# Nanobody design notebook: Acyltransferase from Solimonas

The target was Acyltransferase, from Solimonas; both chains are numbered sequentially.

Target sequence: MVDARDPDAGRTGLTPPATALYGHAEYTQTALKLITRTHLRLCLFSPELDRRVWGHPGLVELLRAFALRSAHAEIRILVHRPQRIAQASHRLVELARRLPSRIRIREVSEERRSFLEEYVIGDELAVLRKRRHDDAEAQWYDHAPMEARRLRRRFDALWDESLPARELAELRI

Starting nanobody, the first current lead: QVQLVESGGALVQPGGSLRLSCAASGFPFSDAINRWYRQAPGKEREWVAGMAIDPSLTSYEDSVKGRFTISRDDARNTVYLQMNSLKPEDTAVYYCNVPLDKDYWGQGTQVTVSS

Predicted complex (target, then binder):
Amino acid sequence: MVDARDPDAGRTGLTPPATALYGHAEYTQTALKLITRTHLRLCLFSPELDRRVWGHPGLVELLRAFALRSAHAEIRILVHRPQRIAQASHRLVELARRLPSRIRIREVSEERRSFLEEYVIGDELAVLRKRRHDDAEAQWYDHAPMEARRLRRRFDALWDESLPARELAELRI
Amino acid sequence: QVQLVESGGALVQPGGSLRLSCAASGFPFSDAINRWYRQAPGKEREWVAGMAIDPSLTSYEDSVKGRFTISRDDARNTVYLQMNSLKPEDTAVYYCNVPLDKDYWGQGTQVTVSS
Repeated sequence: MVDARDPDAGRTGLTPPATALYGHAEYTQTALKLITRTHLRLCLFSPELDRRVWGHPGLVELLRAFALRSAHAEIRILVHRPQRIAQASHRLVELARRLPSRIRIREVSEERRSFLEEYVIGDELAVLRKRRHDDAEAQWYDHAPMEARRLRRRFDALWDESLPARELAELRI
Repeated sequence: QVQLVESGGALVQPGGSLRLSCAASGFPFSDAINRWYRQAPGKEREWVAGMAIDPSLTSYEDSVKGRFTISRDDARNTVYLQMNSLKPEDTAVYYCNVPLDKDYWGQGTQVTVSS
């Protein structure tokens, strides 16, 4: 079957070709690749921080290795509702508690919860995204510096206005 | 040449089970992503299940989760779809798909769930 997705007609020529992915298994495999290639900053906008992907043991170990690679390596994560994420254990959240200066999680403001997308940006070069975080389909851009830079500016603006995810930083005893 | 051949489609009663097979040749089988799609009459083809290169990484469309299981046998270069608790809405032509240098498709196998 031919991929039925066409480039946005109003942005033809500005959107690099993407590799279509289907299901959380391919998404997780591709996220592992993105993390492996990231050297300085990984930015993740993930409304629900899907445990099947972002709680995958191999993925979390790669994030740990990345975060410890150098003093300048960092991971920034934006979520919608940290209280929902905190309802069950989450391997990435546990890692962030152990590495709070390297892995930081913030909660977007209530009006920004209308942003239902998910995306991951590696070093302003690679992009992994879903139009909606709960979609089966995702798009992988192996080398898209213009798109990565555009999304990074959007991410940074949201990051600067967002608050630390208190519910995820606290150990529950 | 890459070839994918589905088999195992049949007429079954609601609540029944079937196992579909996709025999593959012409590429390094254990290094490939494997997917199952289906297309009901008058509907668009939809993704059903997938297995990444790591066979422990599997995923399913919500309506089949818990009922369908994808697996593979590297010695036989075959991908399976075990379908349990079949419902009339599972009636479709089922296709296996392998994305390599392009998307490769089998010819499809018909599954009909009907009393």

Every structure and every outcome here was computed by a structure prediction model, and nothing was measured in a lab.

## I53E and D103E

The first design joined I53E in CDR2 with D103E in CDR3. Together they were predicted to be strongly deleterious, and the starting nanobody stayed the current lead. In it, Ile53 packed against the target's Gln29 and its backbone hydrogen-bonded to the same residue, while Asp103 had no steady contact with the target. With both mutations, the model could not settle on a binding pose. Replacing a greasy side chain with a charged one at position 53 may have contributed, but the pair was not separated.

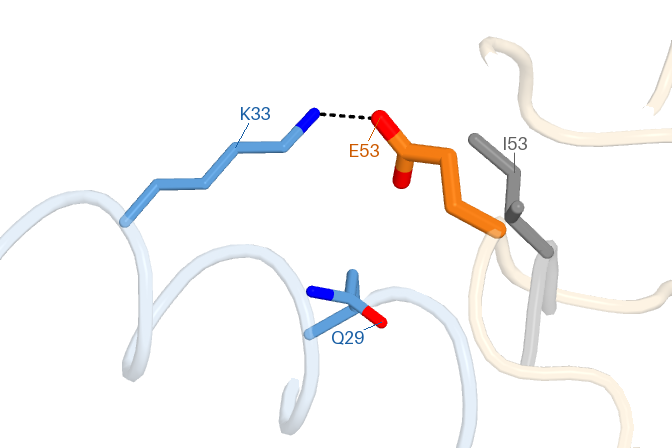
Close-up of I53E, with the old side chain in gray, the new one in orange and the target's Gln29 and Lys33 in blue. Each close-up shows one of several predicted models, with close polar atoms joined by dashes; only those that persist from model to model count as bonds in the text.

## L57W and S59E

Next came two CDR2 mutations, L57W and S59E, tried on the unchanged starting nanobody. The prediction was strongly deleterious, so neither was kept. Leu57 had packed on the target's Ala25, Thr28 and Gln29. Ser59 sat against Gly23, His24 and Ala25, and its side chain hydrogen-bonded to the backbone of His24 and Ala25. No reliable pose emerged for the variant. Both new side chains are larger than the old ones, so crowding is a plausible reason, though which mutation mattered more is unknown.

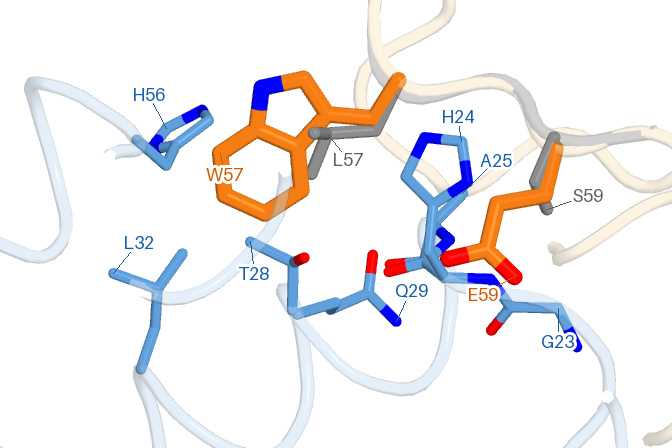
Close-up of S59E and L57W laid onto the earlier design's pose, with the target's Gly23, His24, Ala25, Thr28, Gln29, Leu32 and His56.

## R35Y and I53F

This design changed CDR1 through R35Y and CDR2 through I53F. It too was predicted to be strongly deleterious, leaving the current lead in place. Arg35 had done several jobs at once: it formed a salt bridge with the target's Glu26, hydrogen-bonded to the backbone of Ala20 and packed on Tyr22. Ile53 had its contacts with Gln29. The model gave no trustworthy placement for the pair. Tyrosine carries no positive charge to pair with Glu26, which probably hurt, but I53F may have added to the loss.

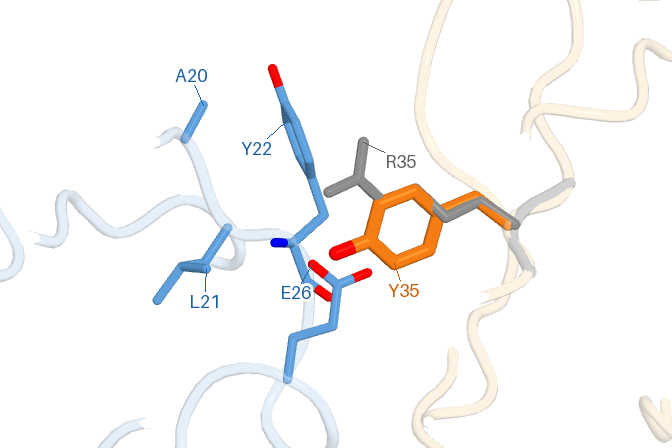
Close-up of R35Y laid onto the earlier design's pose, with the target's Ala20, Leu21, Tyr22 and Glu26.

## R35F and G50M

Here R35F was combined with G50M, a CDR2 mutation. The outcome was again predicted to be strongly deleterious, and the lead did not change. Phenylalanine keeps an aromatic surface that could face Tyr22, but it can neither form the salt bridge to Glu26 nor hydrogen-bond through its side chain. Gly50 had no steady target contact, so contacts alone say little about G50M. The binding pose was left unresolved, and the lost charge at position 35 is the likelier, unproven, explanation.

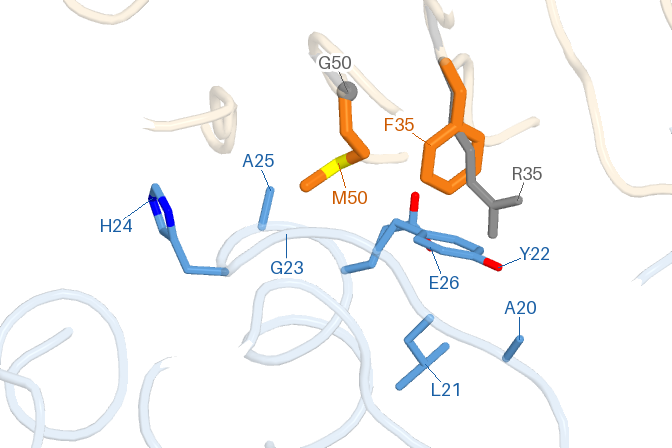
Close-up of R35F and G50M laid onto the earlier design's pose, with the target's Ala20, Leu21, Tyr22, Gly23, His24, Ala25 and Glu26.

## T58H and S59W

Two neighbors in CDR2 were altered, T58H and S59W. The model predicted a strongly deleterious effect, and both were dropped. Thr58 had reached the target's His24 through a backbone hydrogen bond, while Ser59 used its small side chain for packing and hydrogen bonding around Gly23, His24 and Ala25. The variant had no dependable pose. Tryptophan is far bulkier than serine and may not have fitted there; the part played by T58H cannot be told apart.

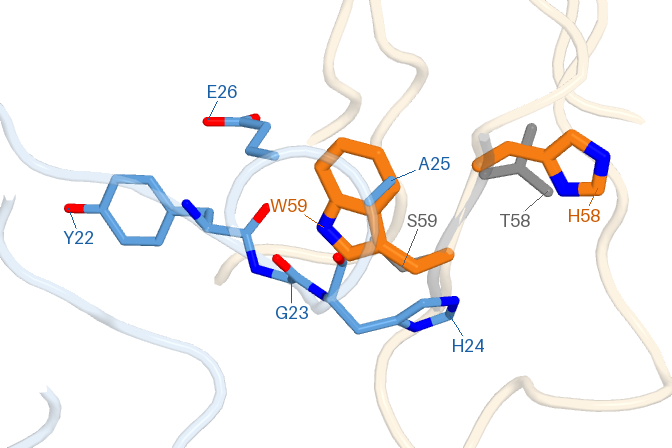
Close-up of S59W and T58H laid onto the earlier design's pose, with the target's Tyr22, Gly23, His24, Ala25 and Glu26.

## R35Y and S59L

R35Y returned, this time with S59L. As a pair they were predicted to be strongly deleterious, so Arg35 and Ser59 were both retained. The first mutation removed the positive partner of the target's Glu26. The second replaced a small polar side chain with a larger greasy one that cannot hydrogen-bond to the backbone of His24 and Ala25. Either loss could plausibly explain why no pose held up, and the design does not distinguish them.

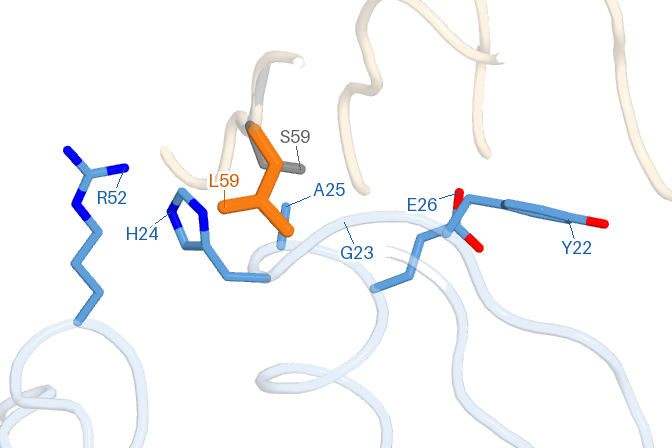
Close-up of S59L laid onto the earlier design's pose, with the target's Tyr22, Gly23, His24, Ala25, Glu26 and Arg52.

## G50V and L57Q

The two mutations in this design, G50V and L57Q, both lay in CDR2. Their predicted effect was strongly deleterious, and the starting nanobody remained the lead. Gly50 made no steady contact with the target, whereas Leu57 packed on Ala25, Thr28 and Gln29. Glutamine is polar and would be expected to pack less favorably than leucine beside Ala25. That is only an inference: the model proposed no convincing pose, and G50V may have disturbed the loop itself.

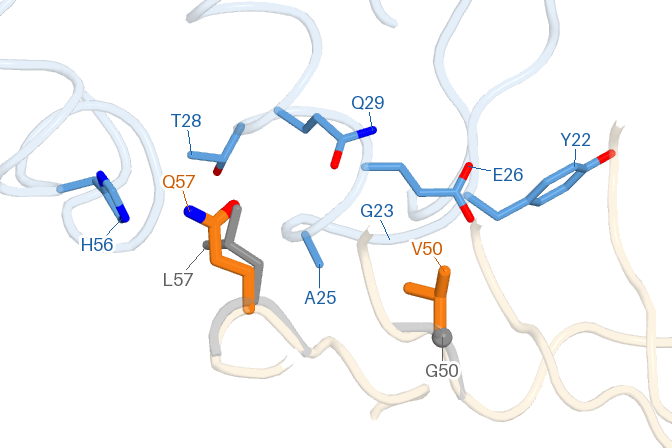
Close-up of L57Q and G50V laid onto the earlier design's pose, with the target's Tyr22, Gly23, Ala25, Glu26, Thr28, Gln29 and His56.

## A52V and D54E

A52V and D54E, both in CDR2, made up the next design. This pair was predicted to be beneficial, by a plain margin, and became the current lead. Ala52 had packed on the target's Ala25 and Gln29; Val52 touched those and Glu26 as well. Residue 54, previously at the edge of contact, now formed a backbone hydrogen bond to Gln29. Pro55 gained packing on Gln29, Leu32 and His56, while Ile53 lost both of its contacts with Gln29 and Leu57 lost its packing there. Valine's larger greasy surface may have helped, but the credit belongs to the pair.

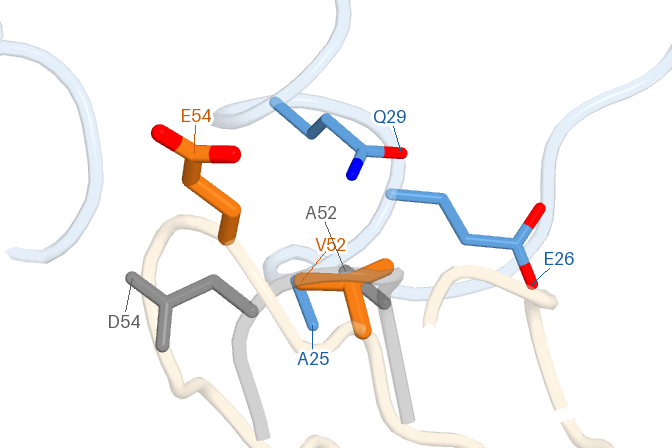
Close-up of A52V and D54E, with the target's Ala25, Glu26 and Gln29.

## V52T and S59Y

Starting from the new lead, this design combined V52T with S59Y. It was predicted to be strongly deleterious, so Val52 and Ser59 stayed. Val52 had packed on Ala25, Glu26 and Gln29, and Ser59 on Gly23 and His24. In the variant the nanobody sat differently: Thr52 met Leu32 and Gly58, and Tyr59 packed on Gln29, Leu32, Lys33 and Leu62. Tyrosine's bulk may have been incompatible with the old placement, though V52T could have contributed to the shift.

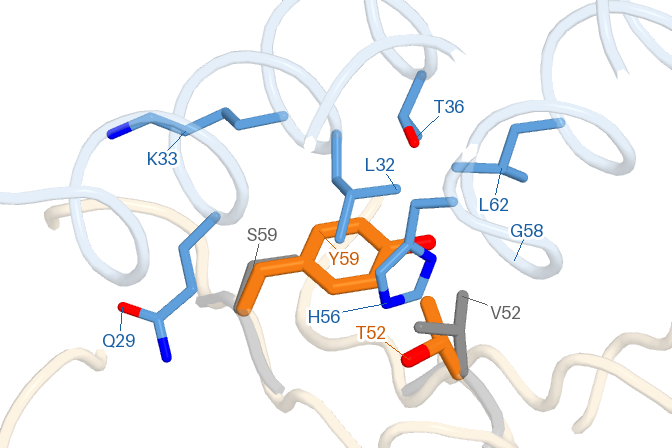
Close-up of S59Y and V52T, with the old binder laid onto the new pose and the target's Gln29, Leu32, Lys33, Thr36, His56, Gly58 and Leu62.

## L57F and L100I

L57F in CDR2 was joined by L100I in CDR3. The prediction came back strongly deleterious, and the lead was unchanged. Leu57 now packed on the target's Ala25, Thr28 and His56; Leu100 had no steady target contact. Phenylalanine is also greasy, so lost greasiness does not explain the result. Its larger ring may have fitted poorly, but with no settled pose and two mutations together, that remains a guess.

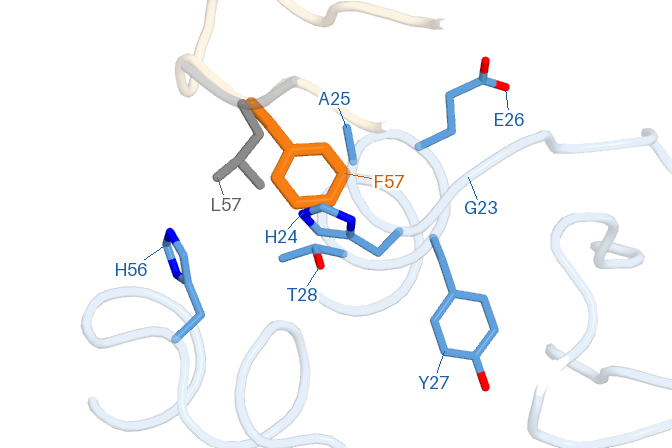
Close-up of L57F laid onto the earlier design's pose, with the target's Gly23, His24, Ala25, Glu26, Tyr27, Thr28 and His56.

## R35Y and K102Y

In this design R35Y was paired with K102Y, from CDR3. The two were predicted to be strongly deleterious and were not carried forward. Arg35 still held its salt bridge to Glu26, its hydrogen bond to the backbone of Ala20 and its packing on Tyr22 in the lead, while Lys102 touched nothing steadily. The model again failed to place the variant. Losing the charge pairing with Glu26 is the simplest reading, although K102Y also removed a positive charge.

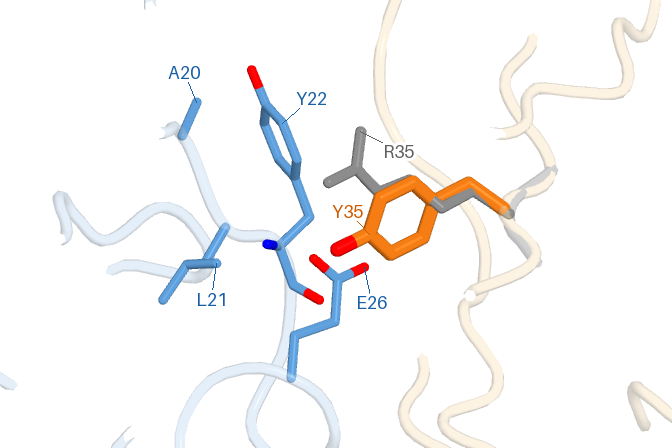
Close-up of R35Y laid onto the earlier design's pose, with the target's Ala20, Leu21, Tyr22 and Glu26.

## R35H and P55L

R35H and P55L touched CDR1 and CDR2 together. Their combined effect was predicted to be strongly deleterious, and the lead kept both original residues. Histidine is shorter than arginine and mostly uncharged at neutral pH, making it a weaker expected partner for Glu26. Pro55 had packed on the target's Gln29, Leu32 and His56; leucine is greasy too, but more flexible. No firm pose was available to show which change did more harm.

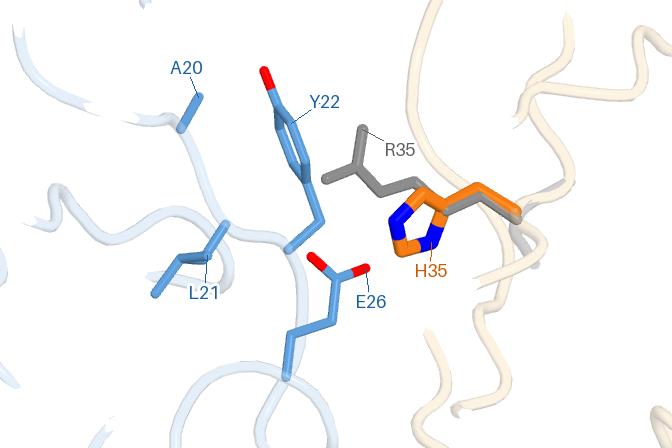
Close-up of R35H laid onto the earlier design's pose, with the target's Ala20, Leu21, Tyr22 and Glu26.

## R35A and L100D

This design cut Arg35 back to alanine and put an acid in CDR3, as R35A and L100D. It was predicted to be strongly deleterious, so the lead stood. Alanine can supply neither the charge for Glu26 nor the side-chain hydrogen bond to the backbone of Ala20. Leu100 had no steady target contact, but its replacement by a charged residue could have mattered in other ways. The model reached no clear pose.

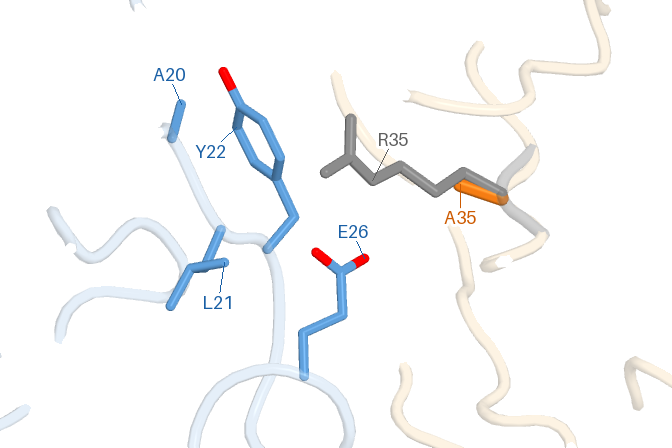
Close-up of R35A laid onto the earlier design's pose, with the target's Ala20, Leu21, Tyr22 and Glu26.

## P55A and P99R

P55A trimmed a CDR2 contact residue, and P99R added a positive charge in CDR3. The pair was predicted to be strongly deleterious and was set aside. Pro55 had covered Gln29, Leu32 and His56, whereas Pro99 had no steady contact. Alanine offers less surface for that packing, a likely but unisolated cause. The resulting pose was too uncertain to interpret.

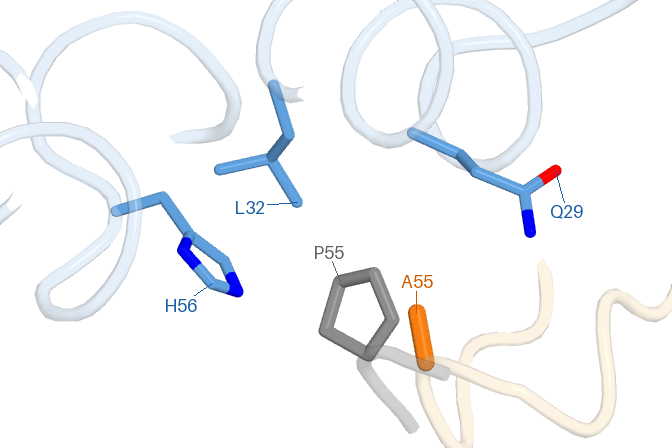
Close-up of P55A, with the target's Gln29, Leu32 and His56.

## I33T and E54T

I33T in CDR1 and E54T in CDR2 were tried together. They were predicted to be beneficial, again plainly so, and the design became the current lead. The contacts hardly explain the gain: Thr33 packed on the target's Glu26 just as Ile33 had, and Thr54 kept the backbone hydrogen bond to Gln29. A polar threonine may suit charged Glu26 better than isoleucine does, but E54T could equally account for the improvement.

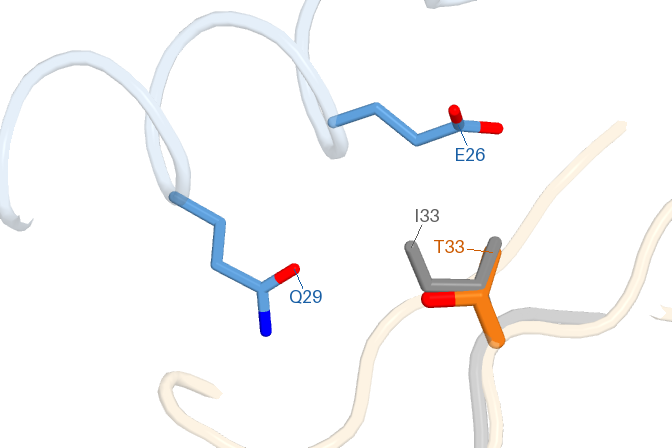
Close-up of I33T, with the target's Glu26 and Gln29.

## P55N and L57A

Built on that lead, this design carried P55N and L57A. It was predicted to be strongly deleterious, and Pro55 and Leu57 were kept. Asn55 lost steady contact with Gln29, Leu32 and His56, while Ala57 only grazed Ala25 and no longer packed on Thr28 or His56. Thr54 exchanged its backbone hydrogen bond to Gln29 for a side-chain one, and Ser59 lost its hydrogen bond to the backbone of Ala25. Reduced greasy packing from both mutations fits the result.

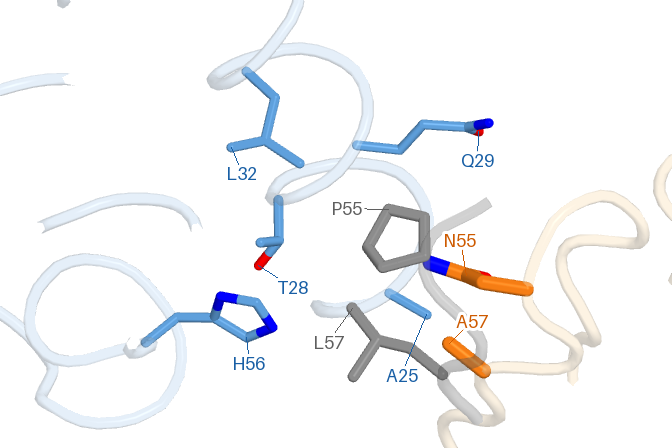
Close-up of L57A and P55N, with the target's Ala25, Thr28, Gln29, Leu32 and His56.

## V52P and L57I

V52P and L57I were the mutations here, both in CDR2. The design was predicted to be strongly deleterious and was not adopted. Val52 had packed on Ala25, Glu26 and Gln29, and Leu57 on Ala25, Thr28 and His56. Isoleucine is close to leucine in size and greasiness, so proline's rigid backbone at position 52 is perhaps the likelier problem. Without a credible pose, the contacts cannot confirm it.

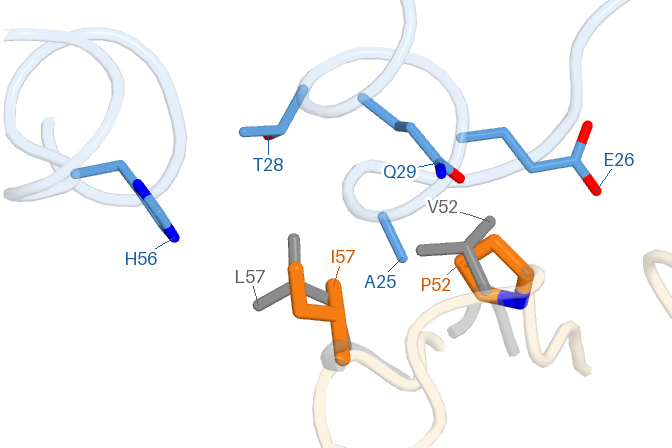
Close-up of V52P and L57I, with the target's Ala25, Glu26, Thr28, Gln29 and His56.

## The overall best design

The best design was the one that added I33T and E54T to A52V and D54E, so it differs from the start by I33T, A52V and D54T. It was predicted to bind far better than the starting nanobody, with a confidently modelled interface.

Final sequence: QVQLVESGGALVQPGGSLRLSCAASGFPFSDATNRWYRQAPGKEREWVAGMVITPSLTSYEDSVKGRFTISRDDARNTVYLQMNSLKPEDTAVYYCNVPLDKDYWGQGTQVTVSS

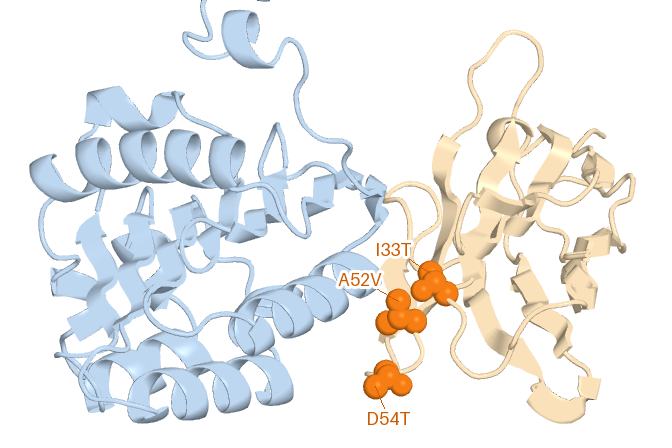
The whole final complex, with the target in pale blue, the binder in pale orange and the side chains that differ from the start as orange spheres.

## What this target wants from a binder

The predictions favor a long, positively charged arginine at binder position 35, where it can meet the target's Glu26, the backbone of Ala20 and Tyr22. Tyrosine, phenylalanine, histidine and alanine all fared much worse there, though always alongside a second mutation.

In CDR2, they favor a small, polar serine at position 59, beside Gly23, His24 and Ala25. Every replacement tried was larger, and every design carrying one did poorly. Position 57 favors leucine against Ala25, Thr28 and His56; larger, smaller, polar and even similar greasy substitutes all appeared in losing pairs. Proline at position 55 suits the patch formed by Gln29, Leu32 and His56, and leucine, alanine and asparagine were no substitute in the combinations tried.

Valine at position 52 is favored against Ala25, Glu26 and Gln29, while threonine and proline came up in losing pairs. Position 54 contacts Gln29 through its backbone, so its side chain may be freer to vary, and threonine served in the best design. Threonine is also favored at position 33 beside Glu26, with the doubt that it was tested only together with E54T.

What to avoid, on these predictions, is giving up the charge at position 35, crowding position 59 or stripping the packing from positions 55 and 57. Gly50 and CDR3 made no steady target contacts, yet changes there were never tested alone, so they cannot be called harmless. Trp47, which packs on Tyr22, Gly23 and Ala136, was never varied, nor was Lys65, whose positive charge lies near the target's Arg52 and may be a weakness worth testing.